The target is a response regulator receiver domain-containing protein from Terriglobus.

Target sequence: MSILRLDGDSAFPPPPHDAVAQFSERSAPRRRRVLVVDDERLITDTVVQILNIHGYDAFGAYSANEAMKLAENFHPDFLLSDVMMPGTNGIELAVAVQEMLPTVQVLLFSGQAGTSQLIENRNLPFALEAKPIHPDKLIKTLENLGRRRR

Starting binder: MSRRDESDLLWKVYQRYERLSKRDPSLSEIVSELDLDEFLRALAEDVEEGGFEDDDESFLEYLERRARRR

This is the structural model for those sequences.
Amino acid sequence: MSILRLDGDSAFPPPPHDAVAQFSERSAPRRRRVLVVDDERLITDTVVQILNIHGYDAFGAYSANEAMKLAENFHPDFLLSDVMMPGTNGIELAVAVQEMLPTVQVLLFSGQAGTSQLIENRNLPFALEAKPIHPDKLIKTLENLGRRRR
Amino acid sequence: MSRRDESDLLWKVYQRYERLSKRDPSLSEIVSELDLDEFLRALAEDVEEGGFEDDDESFLEYLERRARRR
């Protein structure tokens, strides 16, 4: 965006600065992409449906291995994963996905108290929620995570 | 069915199954036999017709009935 010569006594407000010119005004934003991971298929699919009806583009995986393959191609904005899964757990999955996709925002879920201690003991920056999580709270949490962190 | 009603139904499925699956881990095998899209659609119709009790045991019976194909 060219710098407008707006600052003299020609008193009309300029368009906002160059950063504004980078974006299409009023263009519809693309849906945020969410990869949902839980080895319980009914839970995964139900959460995916909740997210889709609330305007997200959600996709499900039922294992860490499946999730890794999908993340590589789907490029999610959010990773939502159960912590306790057979094989590779959700904490290890989140580390691996974040290495592949550094901008991904991670939300972990646990049905057990004390899981937050596992994340804190590893000094990992992952948000954690108890499951089941109400749809209204889930959406609010994703909105909060979608804000810039750092 | 409205978006809000669908969200409420999905929430009920989520919380009930989360509770039941902790009680009986074998439910995952039953669920593996379901077409989940069909299951949720059928459940929504049954709830709308008012013939569905809203408790864990009724949900479990419904889940098991839908998993048994005829």
């Amino acid at each position: 965006m060219s710098i407008l010569r707006l600052d003299g006594d020609s008193a009309f407000p300029p368009p906002p600065h160059d950063a504004v010119a980078q974006f299409s005004e009023r263009s519809a934003p693309r849906r945020r992409r969410v990869l949902v991971v839980d080895d319980e298929r009914l839970i995964t699919d139900t959460v995916v449906q909740i997210l889709n009806i609330h305007g997200y583009d959600a996709f499900g995986a039922y294992s860490a291995n499946e999730a890794m393959k999908l993340a590589e191609n789907f490029h999610p904005d959010f990773l939502l994963s159960d912590v306790m899964m057979p094989g590779t757990n959700g904490i290890e999955l989140a580390v691996a996905v974040q290495e592949m996709l550094p901008t991904v925002q991670v939300l972990l879920f646990s049905g057990q108290a004390g899981t937050s201690q596992l994340i804190e003991n590893r000094n990992l920056p992952f948000a954690l929620e108890a499951k089941p999580i109400h749809p209204d709270k889930l959406i609010k949490t994703l909105e909060n995570l979608g804000r810039r962190r750092r | 069915m409205s978006r809000r009603d669908e969200s409420d139904l999905l929430w009920k499925v989520y919380q009930r199954y989360e509770r039941l699956s902790k009680r009986d881990p074998s439910l995952s095998e039953i669920v593996s036999e379901l077409d989940l899209d069909e299951f949720l659609r059928a459940l929504a119709e049954d709830v709308e017709e008012g013939g569905f009790e809203d408790d864990d045991e009724s949900f479990l019976e419904y889940l098991e009935r839908r998993a048994r194909r005829r």

All structures and binding effects here are computed predictions, with no experimental measurements behind them.

The first variant changes binder Ser7 to Val in helix 1, where the serine only grazes the target's Ile53, His54 and Pro135. The result is a better predicted binder and becomes the incumbent. Valine sits firmly against all three, probably because its nonpolar branches suit this patch better than a hydroxyl does.

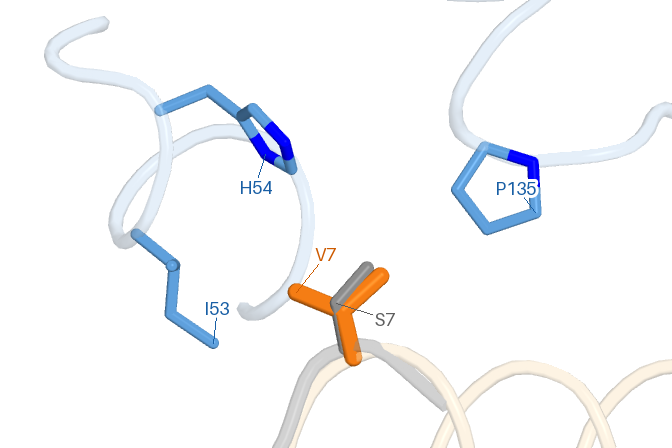
Ser7 to Val beside Ile53, His54 and Pro135, with the old side chain gray, the new one orange and target residues blue. Here and below, any dashes link polar atoms that lie close in one sampled model; a bond that most other predictions lack is treated as absent in the text.

Next come Tyr14 to Pro, Leu36 to Arg and Leu40 to Asn. Tyr14 lies against target Ile43, Val47, Pro132 and Ile133, while in helix 3 Leu36 meets target Asp45 and Leu40 brushes Gln49. This is a far poorer predicted binder, with no reliable placement on the target. Proline inside helix 1 is a plausible cause, though losing the leucines could matter too.

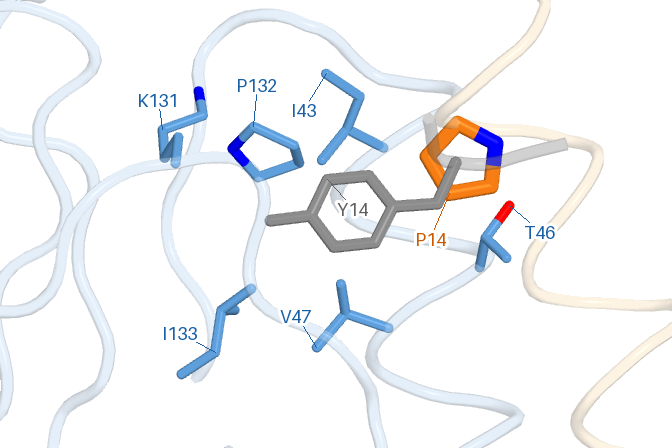
Tyr14 to Pro, with target Ile43, Thr46, Val47, Lys131, Pro132 and Ile133.

Arg4 to Lys, Asp37 to Pro and Leu63 to Arg are tried together. Arg4 forms a salt bridge with target Asp136, Asp37 hydrogen-bonds to Gln49, and Leu63 in helix 4 skims Leu42. The set is expected to hurt badly, and the docking becomes uncertain. A helical proline or a charge replacing leucine could each disturb the binder's fold.

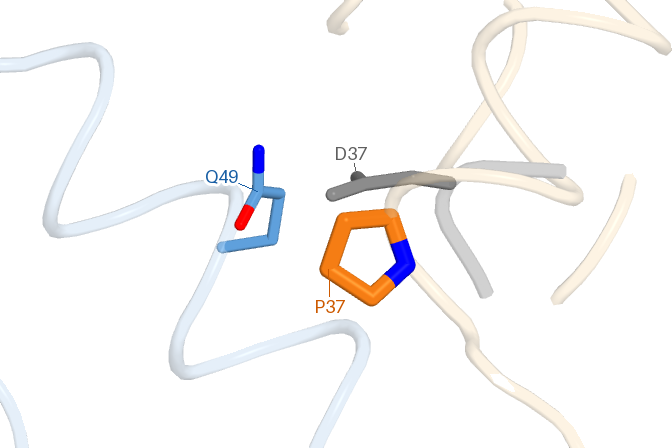
Asp37 to Pro near target Gln49.

Another variant combines Leu10 to Glu, Glu18 to Trp and Ser21 to Asn in helix 1. Leu10 rests on target Thr46, Gln49 and Ile50. Glu18 touches Ile43 and Pro132 and pairs with Lys131, while Ser21 grazes Glu40 and Ile43. Predicted binding is much weaker, and no trustworthy complex emerges. Burying a charge at position 10 may be responsible, but it is not tested alone.

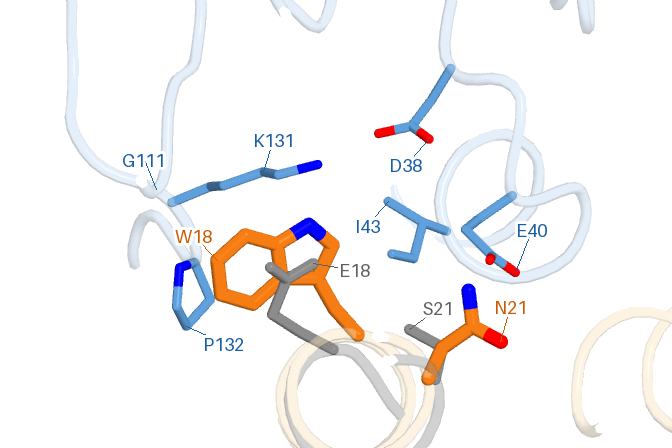
Glu18 to Trp and Ser21 to Asn overlaid on the earlier pose, near target Glu40, Ile43, Lys131 and Pro132.

Then come Tyr17 to Arg, Glu18 to Asp and Asp37 to His. Tyr17 hydrogen-bonds to target Glu40 and covers Leu42 and Ile43, while Glu18 and Asp37 reach Lys131 and Gln49, respectively. The variant is predicted to bind far more weakly. Its pose is too uncertain to interpret, although arginine may be a poor cover for those nonpolar residues.

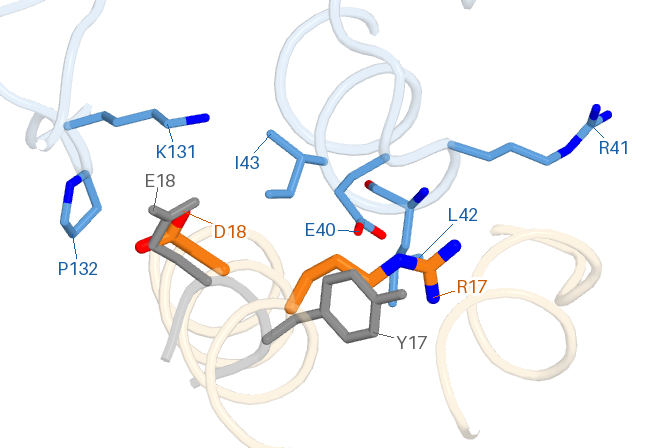
Tyr17 to Arg and Glu18 to Asp overlaid on the earlier pose, near target Glu40, Leu42, Ile43 and Lys131.

Glu6 to Ser, Gln15 to Arg and Tyr17 to Pro alter residues touching target Ile53, Pro132 and the Glu40 to Ile43 stretch, respectively. Together they are expected to hurt a great deal. Ser6 hardly reaches Ile53, Arg15 keeps Pro132, and Pro17 keeps Leu42 and Ile43 but loses Glu40. Since proline lacks the backbone NH a helix needs, strain is a reasonable suspicion.

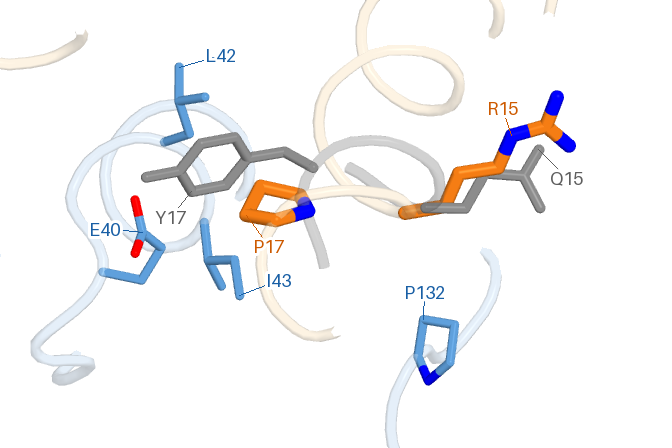
Tyr17 to Pro and Gln15 to Arg, with target Glu40, Leu42, Ile43 and Pro132.

In helix 2, Ser28 to Arg replaces a residue in faint contact with target Glu40. It gives a poorer predicted binder. Arginine does form a salt bridge with Glu40, but the pose shifts and binder Glu18 loses target Ile43. The rearrangement may cost more than the charge pair returns.

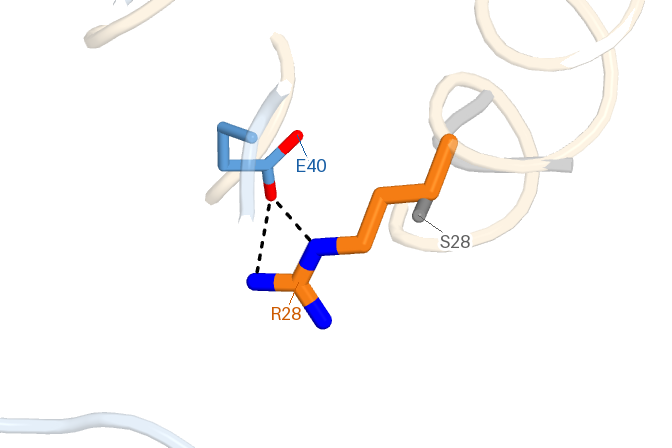
Ser28 to Arg near target Glu40, with the old binder overlaid on the new pose.

Glu18 to Phe replaces the side chain that pairs with target Lys131 and touches Ile43 and Pro132. Predicted binding is essentially unchanged, so the incumbent stays. The ring lies against Lys131 and Pro132, suggesting that nonpolar contact can stand in for the salt bridge.

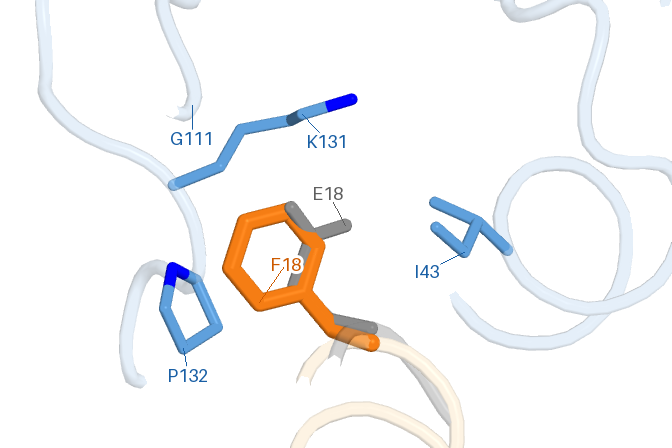
Glu18 to Phe, with target Ile43, Gly111, Lys131 and Pro132.

Tyr14 to Gln, Glu18 to Met and Ser32 to Asp come as a set. Tyr14 spans target Ile43, Val47, Pro132 and Ile133, Glu18 pairs with Lys131, and Ser32 in helix 2 brushes Arg41. This variant is predicted to bind more tightly and takes over as incumbent. Gln14 keeps Ile43 and hydrogen-bonds to Thr46, Met18 lies along Ile43, Lys131 and Pro132, and Asp32 forms a salt bridge with Arg41.

Binder Val31 and Leu36 also gain contact with target Arg41, and binder Leu40 with Thr46, although the Gln15 and Asp37 contacts with Pro132 and Gln49 go. Helices 2 and 3 may be better seated, but no single mutation can take the credit.

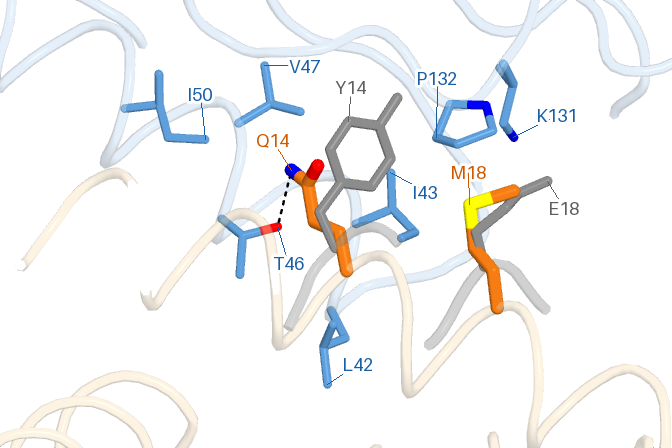
Tyr14 to Gln and Glu18 to Met, with target Ile43, Thr46, Lys131 and Pro132.

Leu34 to Ile changes a binder loop residue that just reaches target Arg41. It is expected to hurt. Ile34 gains a backbone hydrogen bond to Arg41, so the contacts do not explain the loss.

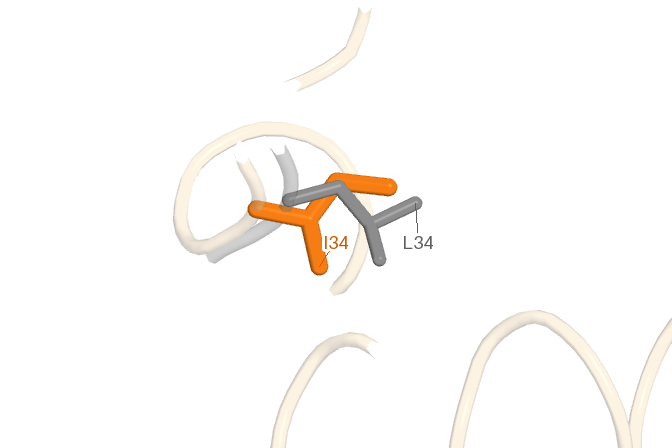
Leu34 to Ile in the binder.

The next mutations are Glu6 to Lys, Asp32 to Ala and Leu63 to Val. Glu6 grazes target Ile53, Asp32 pairs with Arg41, and Leu63 now has no lasting target contact. The prediction hardly moves, and the incumbent is kept. Lys6 settles against Ile53 while Ala32 gives up the salt bridge, so either these effects offset each other or both are small.

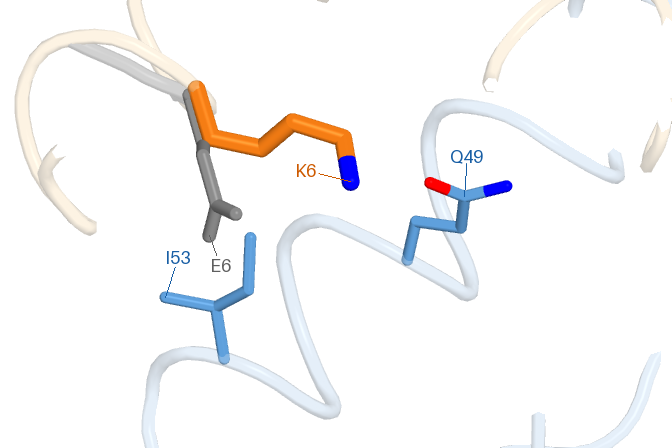
Glu6 to Lys near target Gln49 and Ile53.

Val7 to Ser is combined with Met18 to Phe and Ser28 to Met. Val7 covers target Ile53, His54 and Pro135, Met18 meets Ile43, Lys131 and Pro132, and Ser28 skims Glu40. A much poorer predicted binder results. Met28 reaches Glu40, but Ser7 holds its patch loosely, Phe18 misses Ile43, and binder Leu10 loses target Thr46. This fits the earlier preference for valine at 7, though the others may contribute.

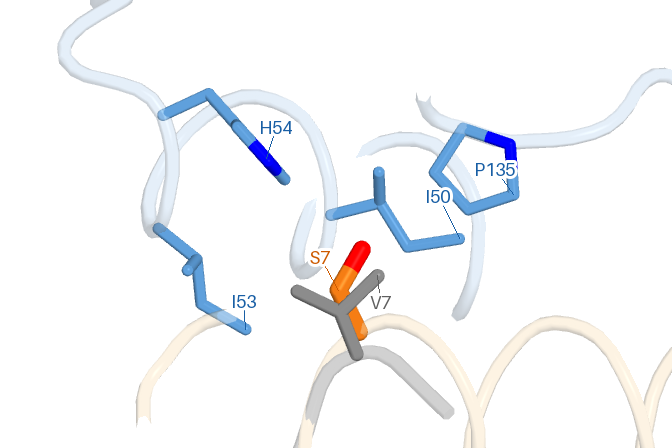
Val7 to Ser, with target Ile50, Ile53, His54 and Pro135.

Leu36 to Pro changes the helix 3 residue lying against target Arg41 and Asp45. Predicted binding weakens sharply. Proline only brushes target Leu6 and Asp45, and binder Val31 and Asp32 lose their bonds to Arg41. Leucine probably supports this whole corner through both its bulk and its helical backbone.

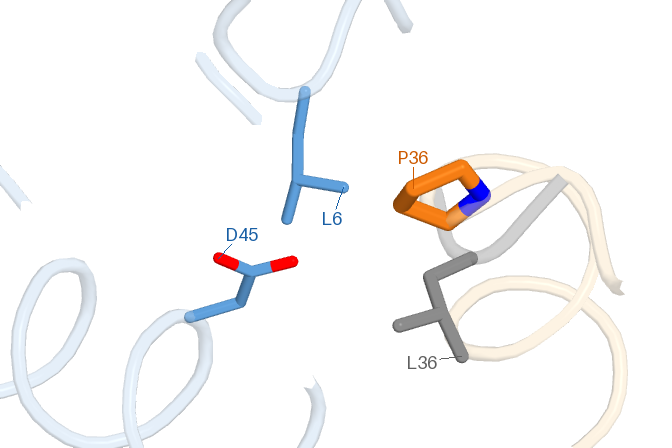
Leu36 to Pro near target Leu6 and Asp45, with the old binder overlaid on the new pose.

Leu10 to Ile, Val13 to Leu and Leu63 to Met are all conservative. Leu10 touches target Thr46, Gln49 and Ile50, Val13 touches Leu42, and Leu63 has no stable target partner. The combination is predicted to bind more weakly. Ile10 and Leu13 keep those partners and Met63 grazes Leu42, but binder Asp32 loses its salt bridge to Arg41, perhaps because the new shapes alter the fit.

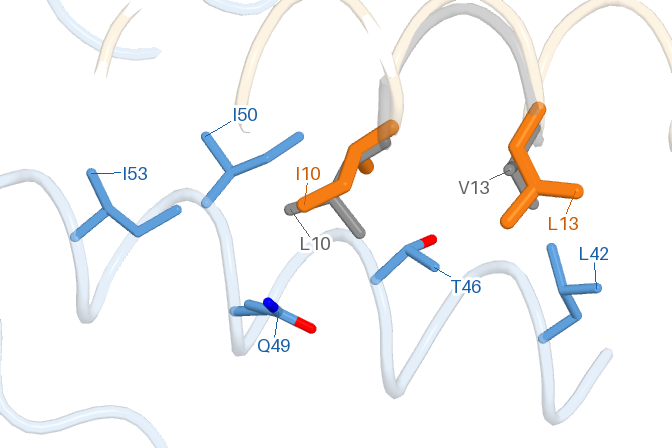
Leu10 to Ile and Val13 to Leu, with target Leu42, Thr46, Gln49, Ile50 and Ile53.

Val31 to Asp affects a helix 2 residue that rests on target Leu42 and bonds to Arg41 through its backbone. It is expected to hurt severely. Aspartate adds hydrogen bonds to the backbone of both, but binder Gln14 loses Ile43, Tyr17 its bond to Glu40, and Asp32 its salt bridge. A charge beside Leu42 likely costs more than the new bonds provide.

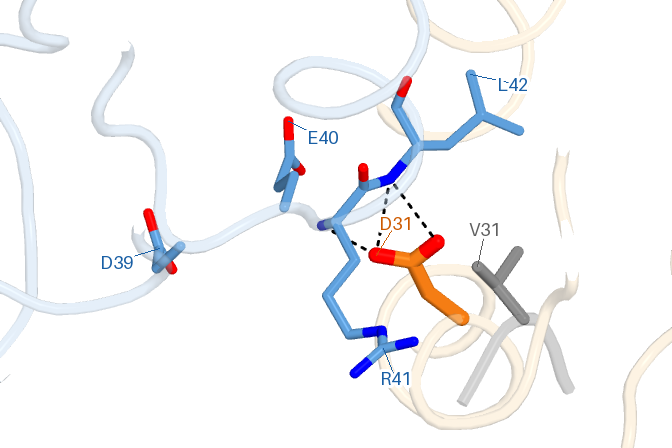
Val31 to Asp, with target Asp39, Glu40, Arg41 and Leu42.

Glu6 to Arg, Trp11 to Phe and Arg70 to Gln follow. Glu6 lightly touches target Ile53, Trp11 lies on the stretch from Pro132 to Pro135, and terminal Arg70 has no consistent target contact. This is a better predicted binder, and all three mutations enter the incumbent. Arg6 leans on Ile53 and hydrogen-bonds to Gln49, Phe11 keeps the tryptophan's partners, and Gln70 remains uninvolved. Arginine's reach may help, but its effect is not isolated.

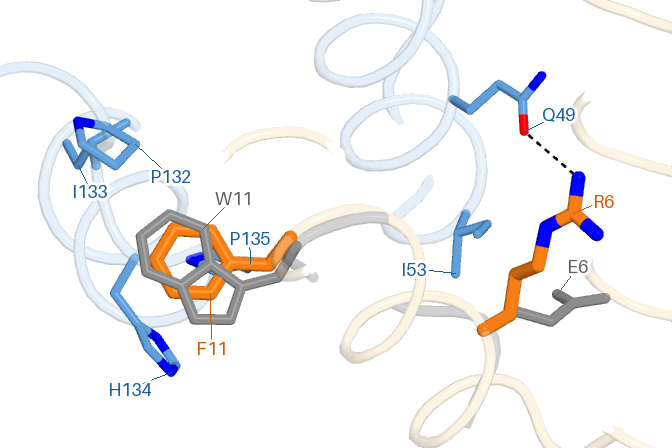
Trp11 to Phe and Glu6 to Arg, with target Gln49, Ile53 and Pro132 through Pro135.

Val13 to Leu is now tried alone, at its contact with target Leu42. The variant is predicted to bind much more weakly. Leucine still touches Leu42, but binder Asp32 loses its bonds to Arg41 and Leu36 loses contact with it. The larger side chain plausibly crowds the neighboring helices out of position.

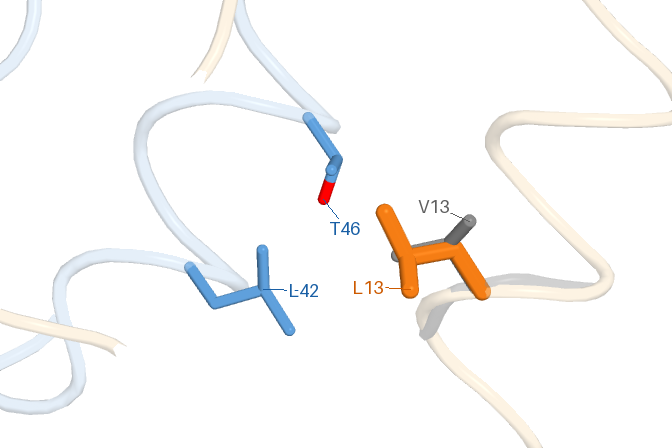
Val13 to Leu beside target Leu42 and Thr46.

Tyr17 to Val removes the ring that covers target Leu42 and Ile43 and hydrogen-bonds to Glu40. Predicted binding stays about level, and the incumbent remains. Valine keeps both nonpolar partners, and binder Phe39 and Leu40 gain contact with Leu42. The Glu40 bond appears dispensable when that surface stays covered.

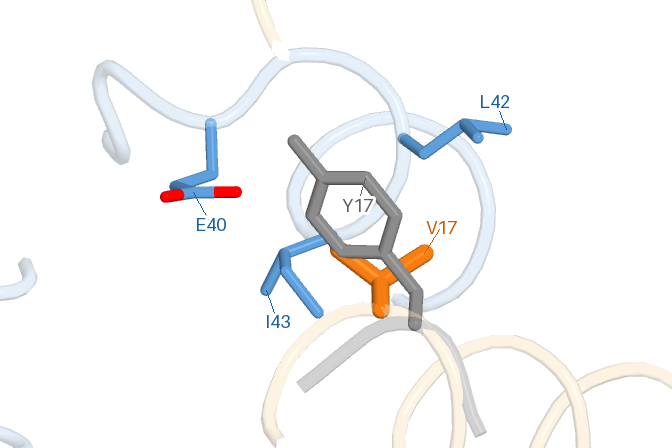
Tyr17 to Val, with target Glu40, Leu42 and Ile43.

Arg3 to Leu, Asp32 to Phe and Leu36 to Glu are made together. Arg3 touches target Ile53 and bonds to its backbone, Asp32 pairs with Arg41, and Leu36 lies on Arg41 and Asp45. The variant is a far poorer predicted binder. Leu3 keeps the contact without the bond, Phe32 meets Leu42 instead, and Glu36 leaves the interface. Repulsion from Asp45 could be part of the reason.

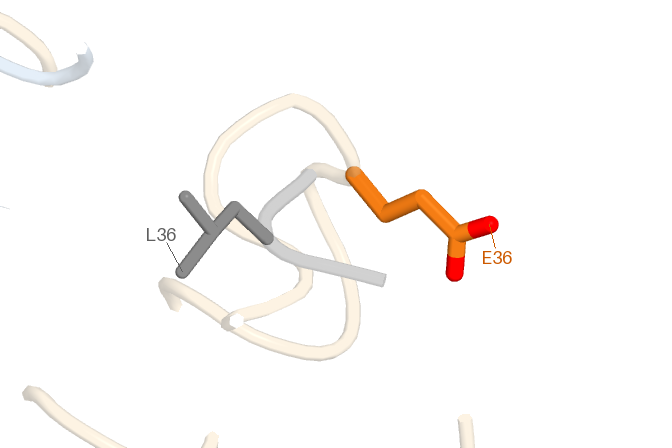
Leu36 to Glu, with the old binder overlaid on the new pose.

The best design overall carries Glu6 to Arg, Ser7 to Val, Trp11 to Phe, Tyr14 to Gln, Glu18 to Met, Ser32 to Asp and Arg70 to Gln. It is a far better predicted binder than the start, with a confidently modelled interface.

Final binder: MSRRDRVDLLFKVQQRYMRLSKRDPSLSEIVDELDLDEFLRALAEDVEEGGFEDDDESFLEYLERRARRQ

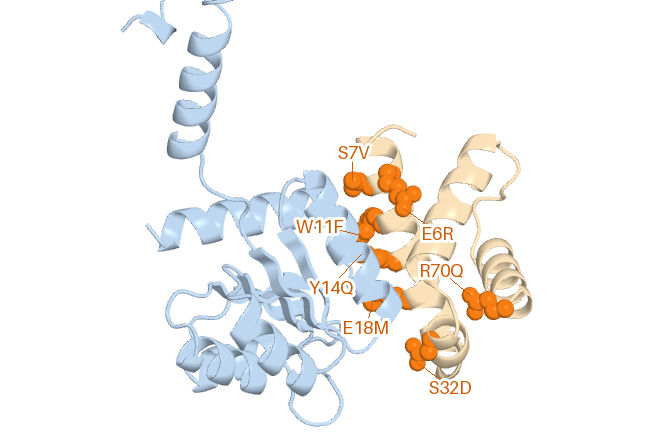
The final complex, with the target pale blue, the binder pale orange and side chains that differ from the start as orange spheres.

The predictions favor a well-fitted, largely nonpolar face on binder helix 1. That means valine at 7 against target Ile53, His54 and Pro135, leucine at 10 on Thr46 and Ile50, and an aromatic at 11 along Pro132 to Pro135. Target Leu42 and Ile43 suit compact Val13, nonpolar Val31, and tyrosine or valine at 17, while position 18 accepts several side chains that reach Lys131 and Pro132. Binder Leu36 is best kept against Arg41 and Asp45.

Among polar contacts, the favored design pairs binder Arg3 with the target's Ile53 backbone, Arg4 with Asp136, Arg6 with Gln49, Gln14 with Thr46 and Asp32 with Arg41, though none is shown to help on its own. The predictions argue against helical prolines, leucine at 13, isoleucine at 34, charges at 10, 31 or 36, and new polar bonds that come at the expense of the surrounding fit.